Shaping a minibinder against a toxin

The starting design is a helical minibinder of 89 residues that rests three helices and a loop against its target, a toxin or possibly one domain of it.

Target sequence: MSDEPQWRWEYDPDAAHVIGGLPDHVTAEVERLAGELVALAEASVDITDIGEGPKRGASGGVRRLPLLTEGWFYALPLPRLRLVAIVRVIPPFAHL

Starting binder: SSLSLEELREEFREIREEYSGGFTRFIEVVIELIEALREGDREEAREFLADNSPDGIESSFEYLIEERGFDLEEVKESLIEQLREFEAQ

Co-folded model of the target and the binder:
């Protein structure tokens, strides 16, 4: 704990690539949810199997999580780096 | 078919340079794992895999291949085979 960096999140590769052009309320919700994932990881909750992954039941890898009513965002937890990388956002159709 | 750890390291370094548009942190993590295996640092590799299981690593490659169309099947298969062999020791 004292020797490890705090968990954080970031857009990968950067915000322009992931959320560029999206409405503010969509990006605000993504960032709120990313912060909740970080808070869970700081509390020692295993976030590597949260949401939906490519294989049913498999932990790790890119997770797909709901965003508002009909949108999604994709998060990649990397415990080695204590990082949640937000790699894709699909806004809900009704919020465009 | 099967790539050596040295060949995998070089392939992933090249991929990191070409794929600066996303998943860059994942590729960095994979390179660190390959280096630990190359150097015989078994404790470091085990700590790494406790956090990033071979199933999780494989699923990240599968997503990257499917969503980005990058031809990573050979490097993925070769790396995962070596991780499975490492775990069996």

Binder F23 and F26 lie against target L76, and F23 and Y63 meet target V62. Around this hydrophobic patch, salt bridges join binder R25 to target E10, binder E32 and E44 to target R80, and binder E67 to target R88.

All structures and binding outcomes here are computed, with nothing measured in a laboratory. Each mutant is made from the incumbent, the best design so far, and compared with it. Residues belong to the binder unless marked as the target's.

S60 grazes target G61, V62 and L76, while Y63 rests on target V62. Is S to Q at position 60, with Y to F at position 63, affinity-enhancing, affinity-reducing or affinity-neutral? Affinity-neutral, by prediction, so the starting design stays. Q60 meets target L76 and F63 shifts to target V87 and R88, without evident benefit.

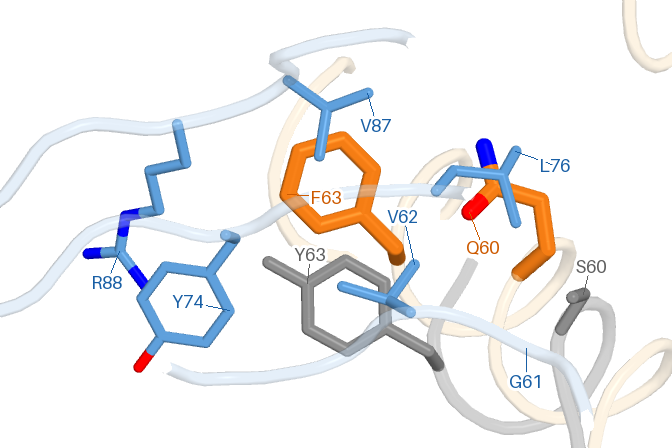
S to Q at position 60 and Y to F at position 63 (old side chains gray, new orange), with target G61, V62, Y74, L76, V87 and R88 (blue). These views use one predicted model apiece and draw its polar contacts as dashes; some don't hold up in repeat predictions, and the text doesn't count them.

E44 pairs with target R80, and D51 touches target P79. Do E to K at position 44 and D to T at position 51 undermine the incumbent? No, predicted binding keeps pace, though neither is kept. T51 still touches target P79, while K44 puts a positive charge beside target R80, suggesting that this salt bridge is dispensable.

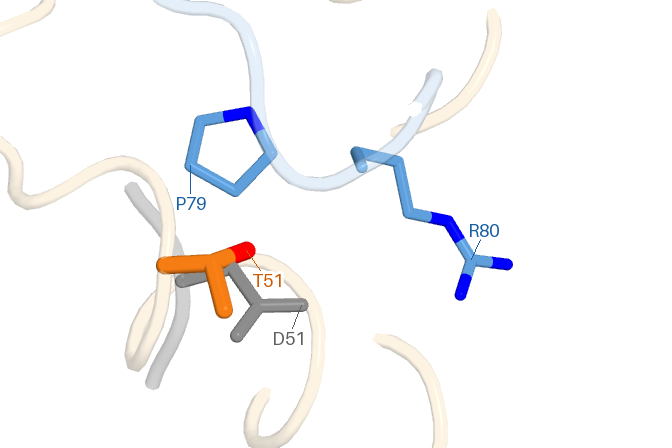
D to T at position 51, with target P79 and R80.

R25 pairs with target E10 and lies along target L81 and L83; A45 has no steady contact. How would the binder fare with R to D at position 25 and A to V at position 45? Likely worse than the incumbent, which stays. The mutant cannot be reliably placed, but aspartate plausibly repels target E10 and is too short to cover the leucines.

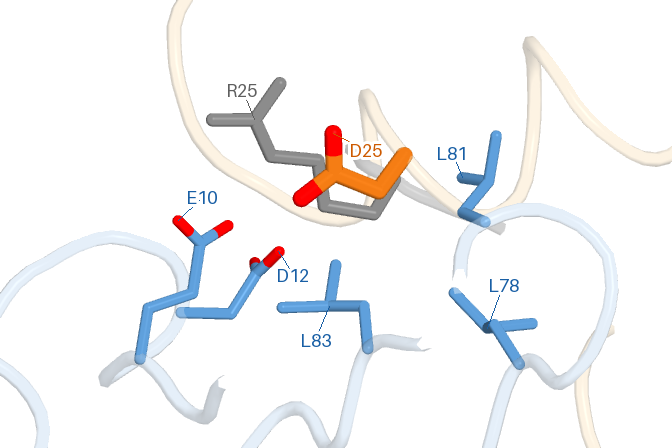
R to D at position 25, with target E10, D12, L78, L81 and L83.

S60 skims the hydrophobic patch, and E67 pairs with target R88. Do S to E at position 60 and E to D at position 67 enhance, reduce or preserve affinity? They reduce predicted affinity and are dropped. D67 keeps the bridge, and E60 packs into the patch, hydrogen-bonding to the backbone of target V62, but F26 loses target L76. Partly burying a charge may cost more than the new contacts repay.

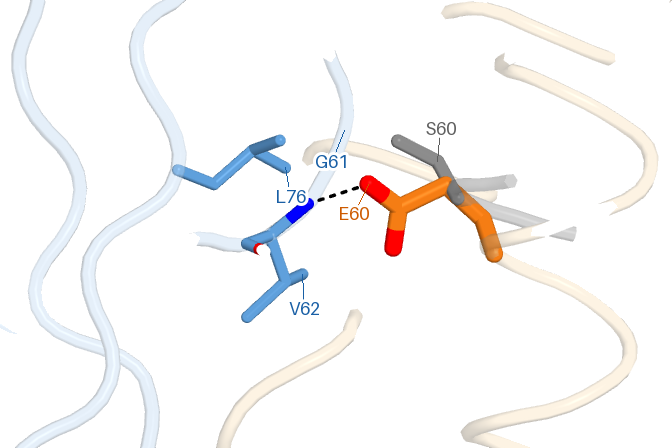
S to E at position 60, with target G61, V62 and L76.

R25 pairs with target E10, D51 touches target P79, and Y63 touches target V62. Do R to K at position 25, D to E at position 51 and Y to F at position 63 undermine the incumbent? No, they are predicted to build on it, and all are kept. K25 and E51 retain the old contacts, although K25 sits near the positive target R8. F63 adds target V87 and R88, and R68 gains a salt bridge to target D12. These additions may explain the gain, but no mutation can be credited alone.

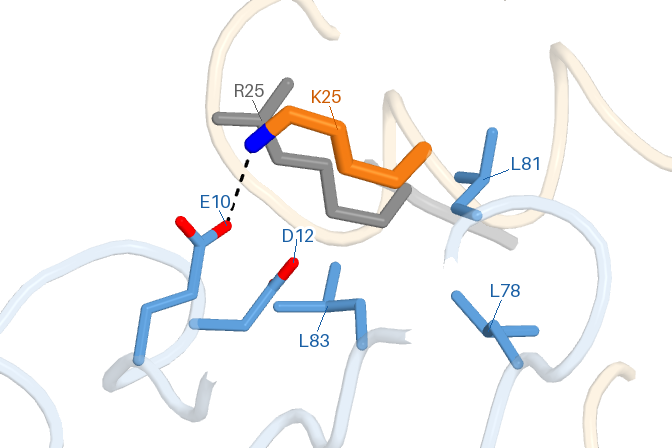
R to K at position 25, with target E10, D12, L78, L81 and L83.

G21 brushes target D12 and P13, and F63 covers target V62, V87 and R88. R68 pairs with target D12 and hydrogen-bonds to the target backbone at D12 and V87. How would G to N at position 21, F to Y at position 63 and R to Q at position 68 fare? Likely far worse, so the incumbent stays. No dependable binding arrangement emerges. Losing arginine's charge or the loop glycine's flexibility could be responsible.

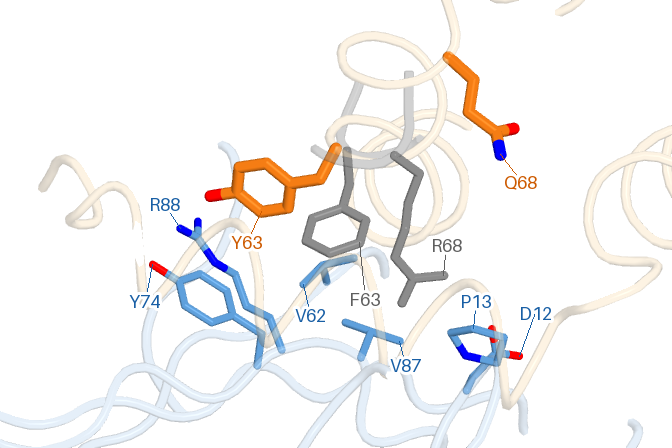
F to Y at position 63 and R to Q at position 68, overlaid on the earlier pose, with target D12, P13, V62, Y74, V87 and R88.

S60 still skims the patch, and E67 pairs with target R88. Is S to F at position 60, with E to Y at position 67, affinity-enhancing, affinity-reducing or affinity-neutral? Affinity-reducing in the model, so both are dropped. F60 reaches target V62 and L76, but F63 loses that valine, perhaps through crowding. Y67 trades the salt bridge for a hydrogen bond and packing, possibly a poor exchange.

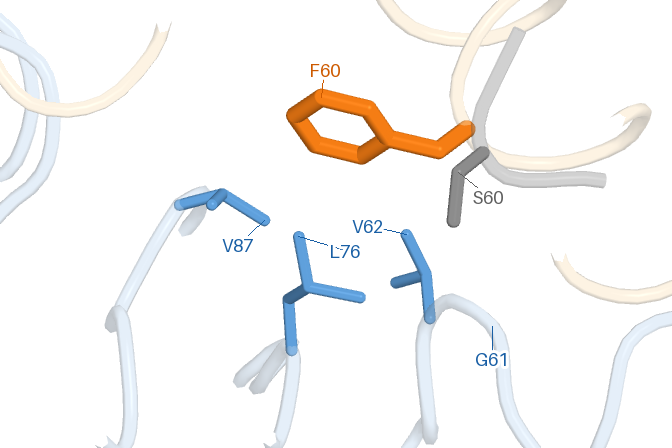
S to F at position 60, with target G61, V62, L76 and V87.

E11 has no steady target contact, and S59 rests on target P54. Do E to R at position 11 and S to N at position 59 undermine the incumbent? No, predicted binding improves, and this mutant takes over. R11 also lacks a steady partner and N59 rests on the same proline, so the contacts leave the gain unexplained.

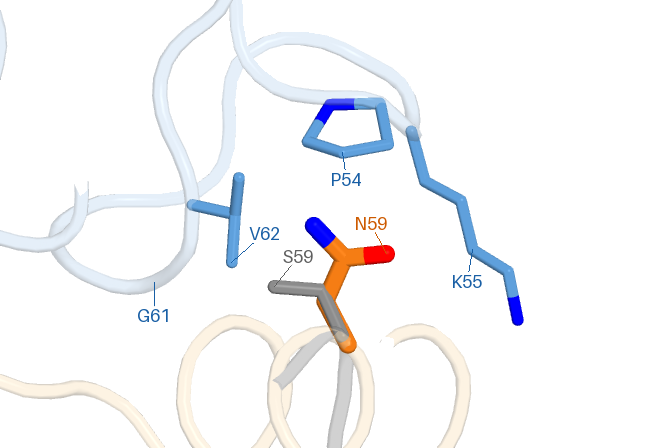
S to N at position 59, with target P54, K55, G61 and V62.

F23 covers target L76 and V87, F48 lies against target R80, and E62 grazes target K55. How would the binder fare with F to K at position 23, F to D at position 48 and E to D at position 62? Likely far worse, and none is kept. Its placement becomes uncertain, probably because charged groups replace two aromatic packing surfaces.

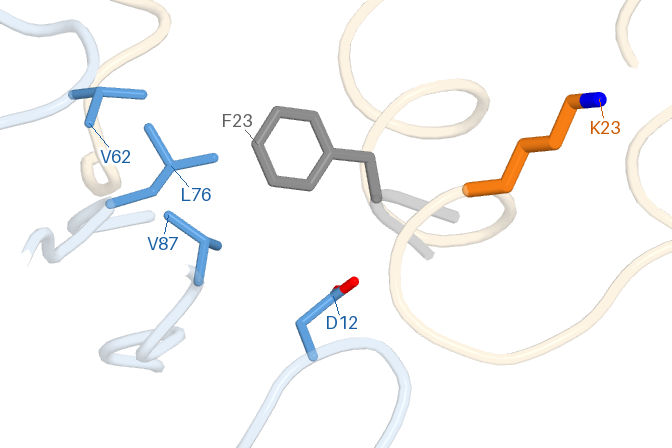
F to K at position 23, overlaid on the earlier pose, with target D12, V62, L76 and V87.

G21 brushes target P13, while L72 has no steady contact. Do G to K at position 21 and L to D at position 72 enhance, reduce or preserve affinity? They greatly reduce predicted affinity and are dropped. There is no reliable complex to inspect, but the loop leading to F23 may need glycine's small size or backbone freedom.

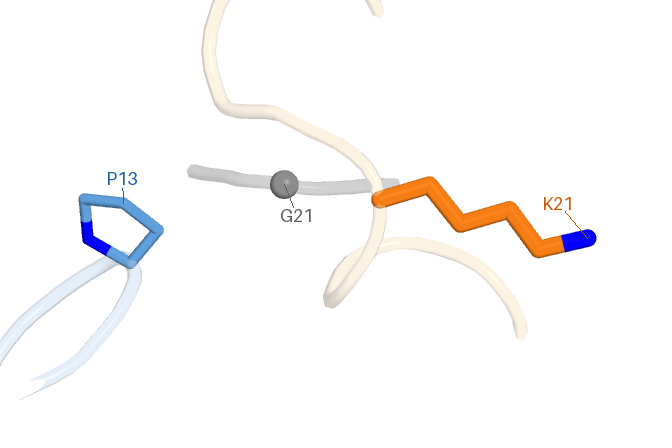
G to K at position 21, overlaid on the earlier pose, with target P13.

S60 only grazes target G61, V62 and L76. Does S to T at position 60 undermine the incumbent? No, it is predicted to build on it and is carried forward. T60 packs against target V62 and L76, and D55 gains contact with target P54. Threonine's extra methyl group probably fills a small gap without adding charge or much bulk.

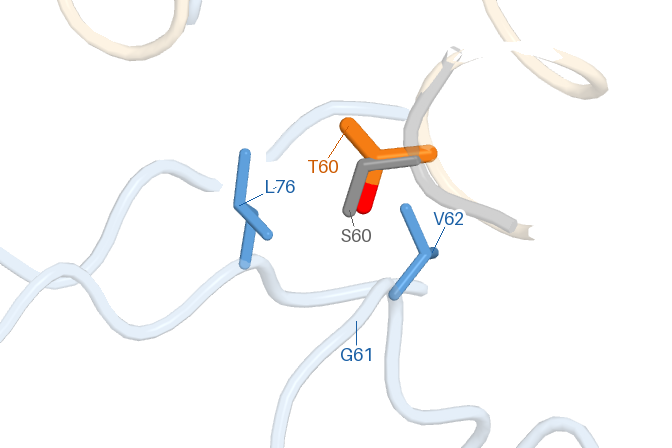
S to T at position 60, with target G61, V62 and L76.

E67 pairs with target R88, while R68 holds target D12 and the backbone of target V87. How would E to Q at position 67 and R to W at position 68 fare? Likely worse than the incumbent, which stays. Q67 touches target R88 and W68 meets target P13 and H17, but this packing apparently cannot replace the lost salt bridges and backbone hydrogen bonds.

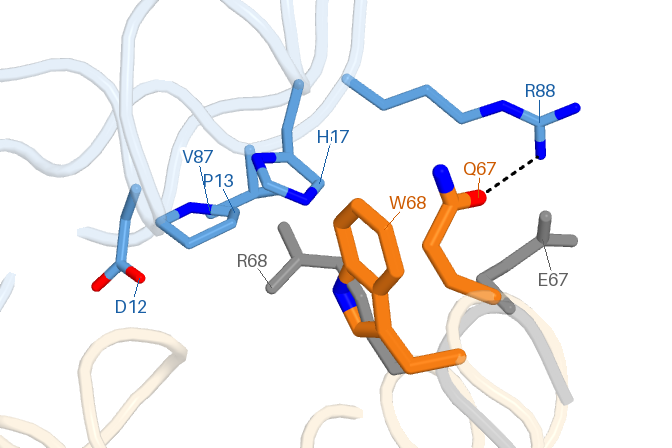
E to Q at position 67 and R to W at position 68, with target D12, P13, H17, V87 and R88.

N52 lightly touches target S59, G60, P77 and P79; L72 has no steady contact. Is N to Q at position 52, with L to D at position 72, affinity-enhancing, affinity-reducing or affinity-neutral? Affinity-enhancing, by prediction, and both are kept. Q52 hydrogen-bonds to the target backbone at G61 and P77, while D72 finds no steady partner. F26 gains target L78, and F23 picks up target L76 as T60 releases it. Glutamine's longer reach is the likelier cause. Tolerance of D72 here also points to position 21 as the problem in their earlier pairing.

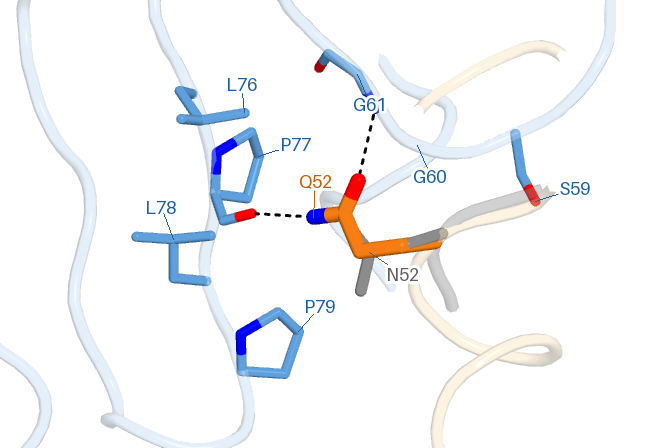
N to Q at position 52, with target S59, G60, G61, L76, P77, L78 and P79.

F48 lies against target R80. Does F to Y at position 48 undermine the incumbent? No, it keeps pace in the model, and F48 stays. Y48 packs against the same arginine, which gains contacts with E51 but loses its bridge to E32. Either ring seems to serve.

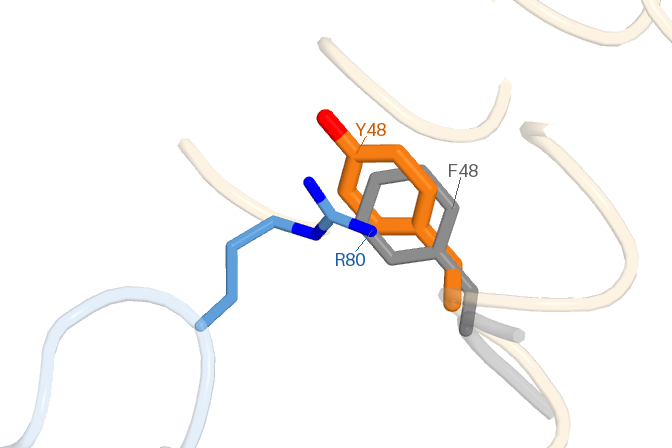
F to Y at position 48, with target R80.

K25 pairs with target E10, and F63 covers target V62, V87 and R88. N59 touches target P54 and by now hydrogen-bonds to the backbone of target V62. How would K to R at position 25, N to D at position 59 and F to Y at position 63 fare? Likely worse, so none is kept. R25 matches lysine's contacts, and Y63 trades target R88 for a backbone hydrogen bond to target V87. D59 lacks asparagine's hydrogen bond and T60 loses target V62, so a looser fit around that valine may be the cause.

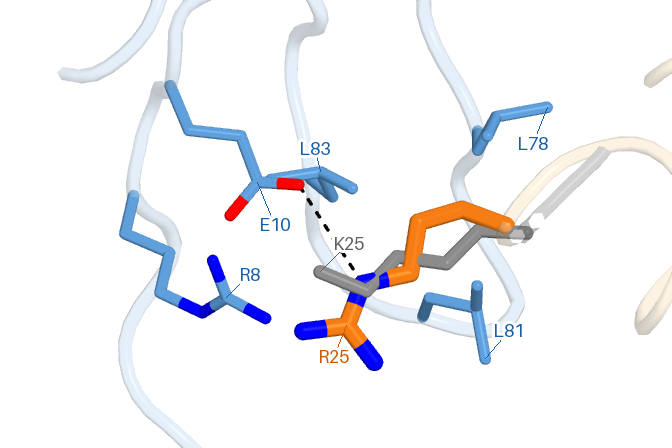
K to R at position 25, with target R8, E10, L78, L81 and L83.

N59 bonds to the target backbone at V62, and R68 at D12 and V87. Do N to L at position 59 and R to M at position 68 enhance, reduce or preserve affinity? They greatly reduce predicted affinity and are dropped. L59 packs against target G53, P54 and V62, while M68 scarcely reaches target P13. T60 gains a backbone hydrogen bond, but that apparently cannot offset losing the original ones and the salt bridge to target D12.

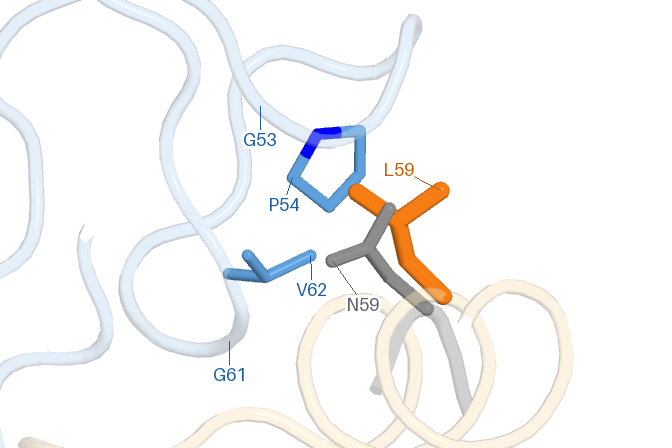
N to L at position 59, with target G53, P54, G61 and V62.

The best design overall carries R11, K25, E51, Q52, N59, T60, F63 and D72. It is predicted to bind far better than the start, with a confidently modelled interface.

Final binder: SSLSLEELRERFREIREEYSGGFTKFIEVVIELIEALREGDREEAREFLAEQSPDGIENTFEFLIEERGFDDEEVKESLIEQLREFEAQ

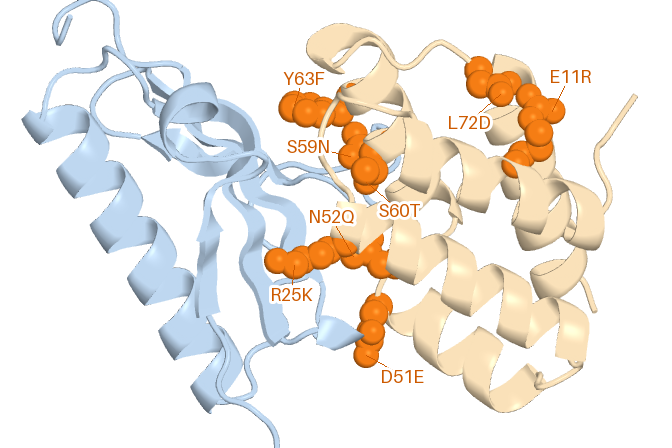
The whole final complex, with the target pale blue, the binder pale orange and side chains that differ from the start as orange spheres.

Against this target, the predictions favor a hydrophobic center, with F23, F26 and F63 covering target V62, L76, L78 and V87, and a compact threonine at position 60. Around it, they favor amides at positions 52 and 59 that reach the target backbone, and an aromatic ring at position 48 against target R80. They also favor complementary charges: a positive side chain at position 25 for target E10, glutamate at 67 for target R88, and arginine at 68 for target D12.

They disfavor replacing G21 or R68, putting charges at positions 23 and 48, aspartate at 25, and glutamate or phenylalanine at 60. These cautions come from mutants with several mutations, so each is less certain than the isolated, predicted gain from T60.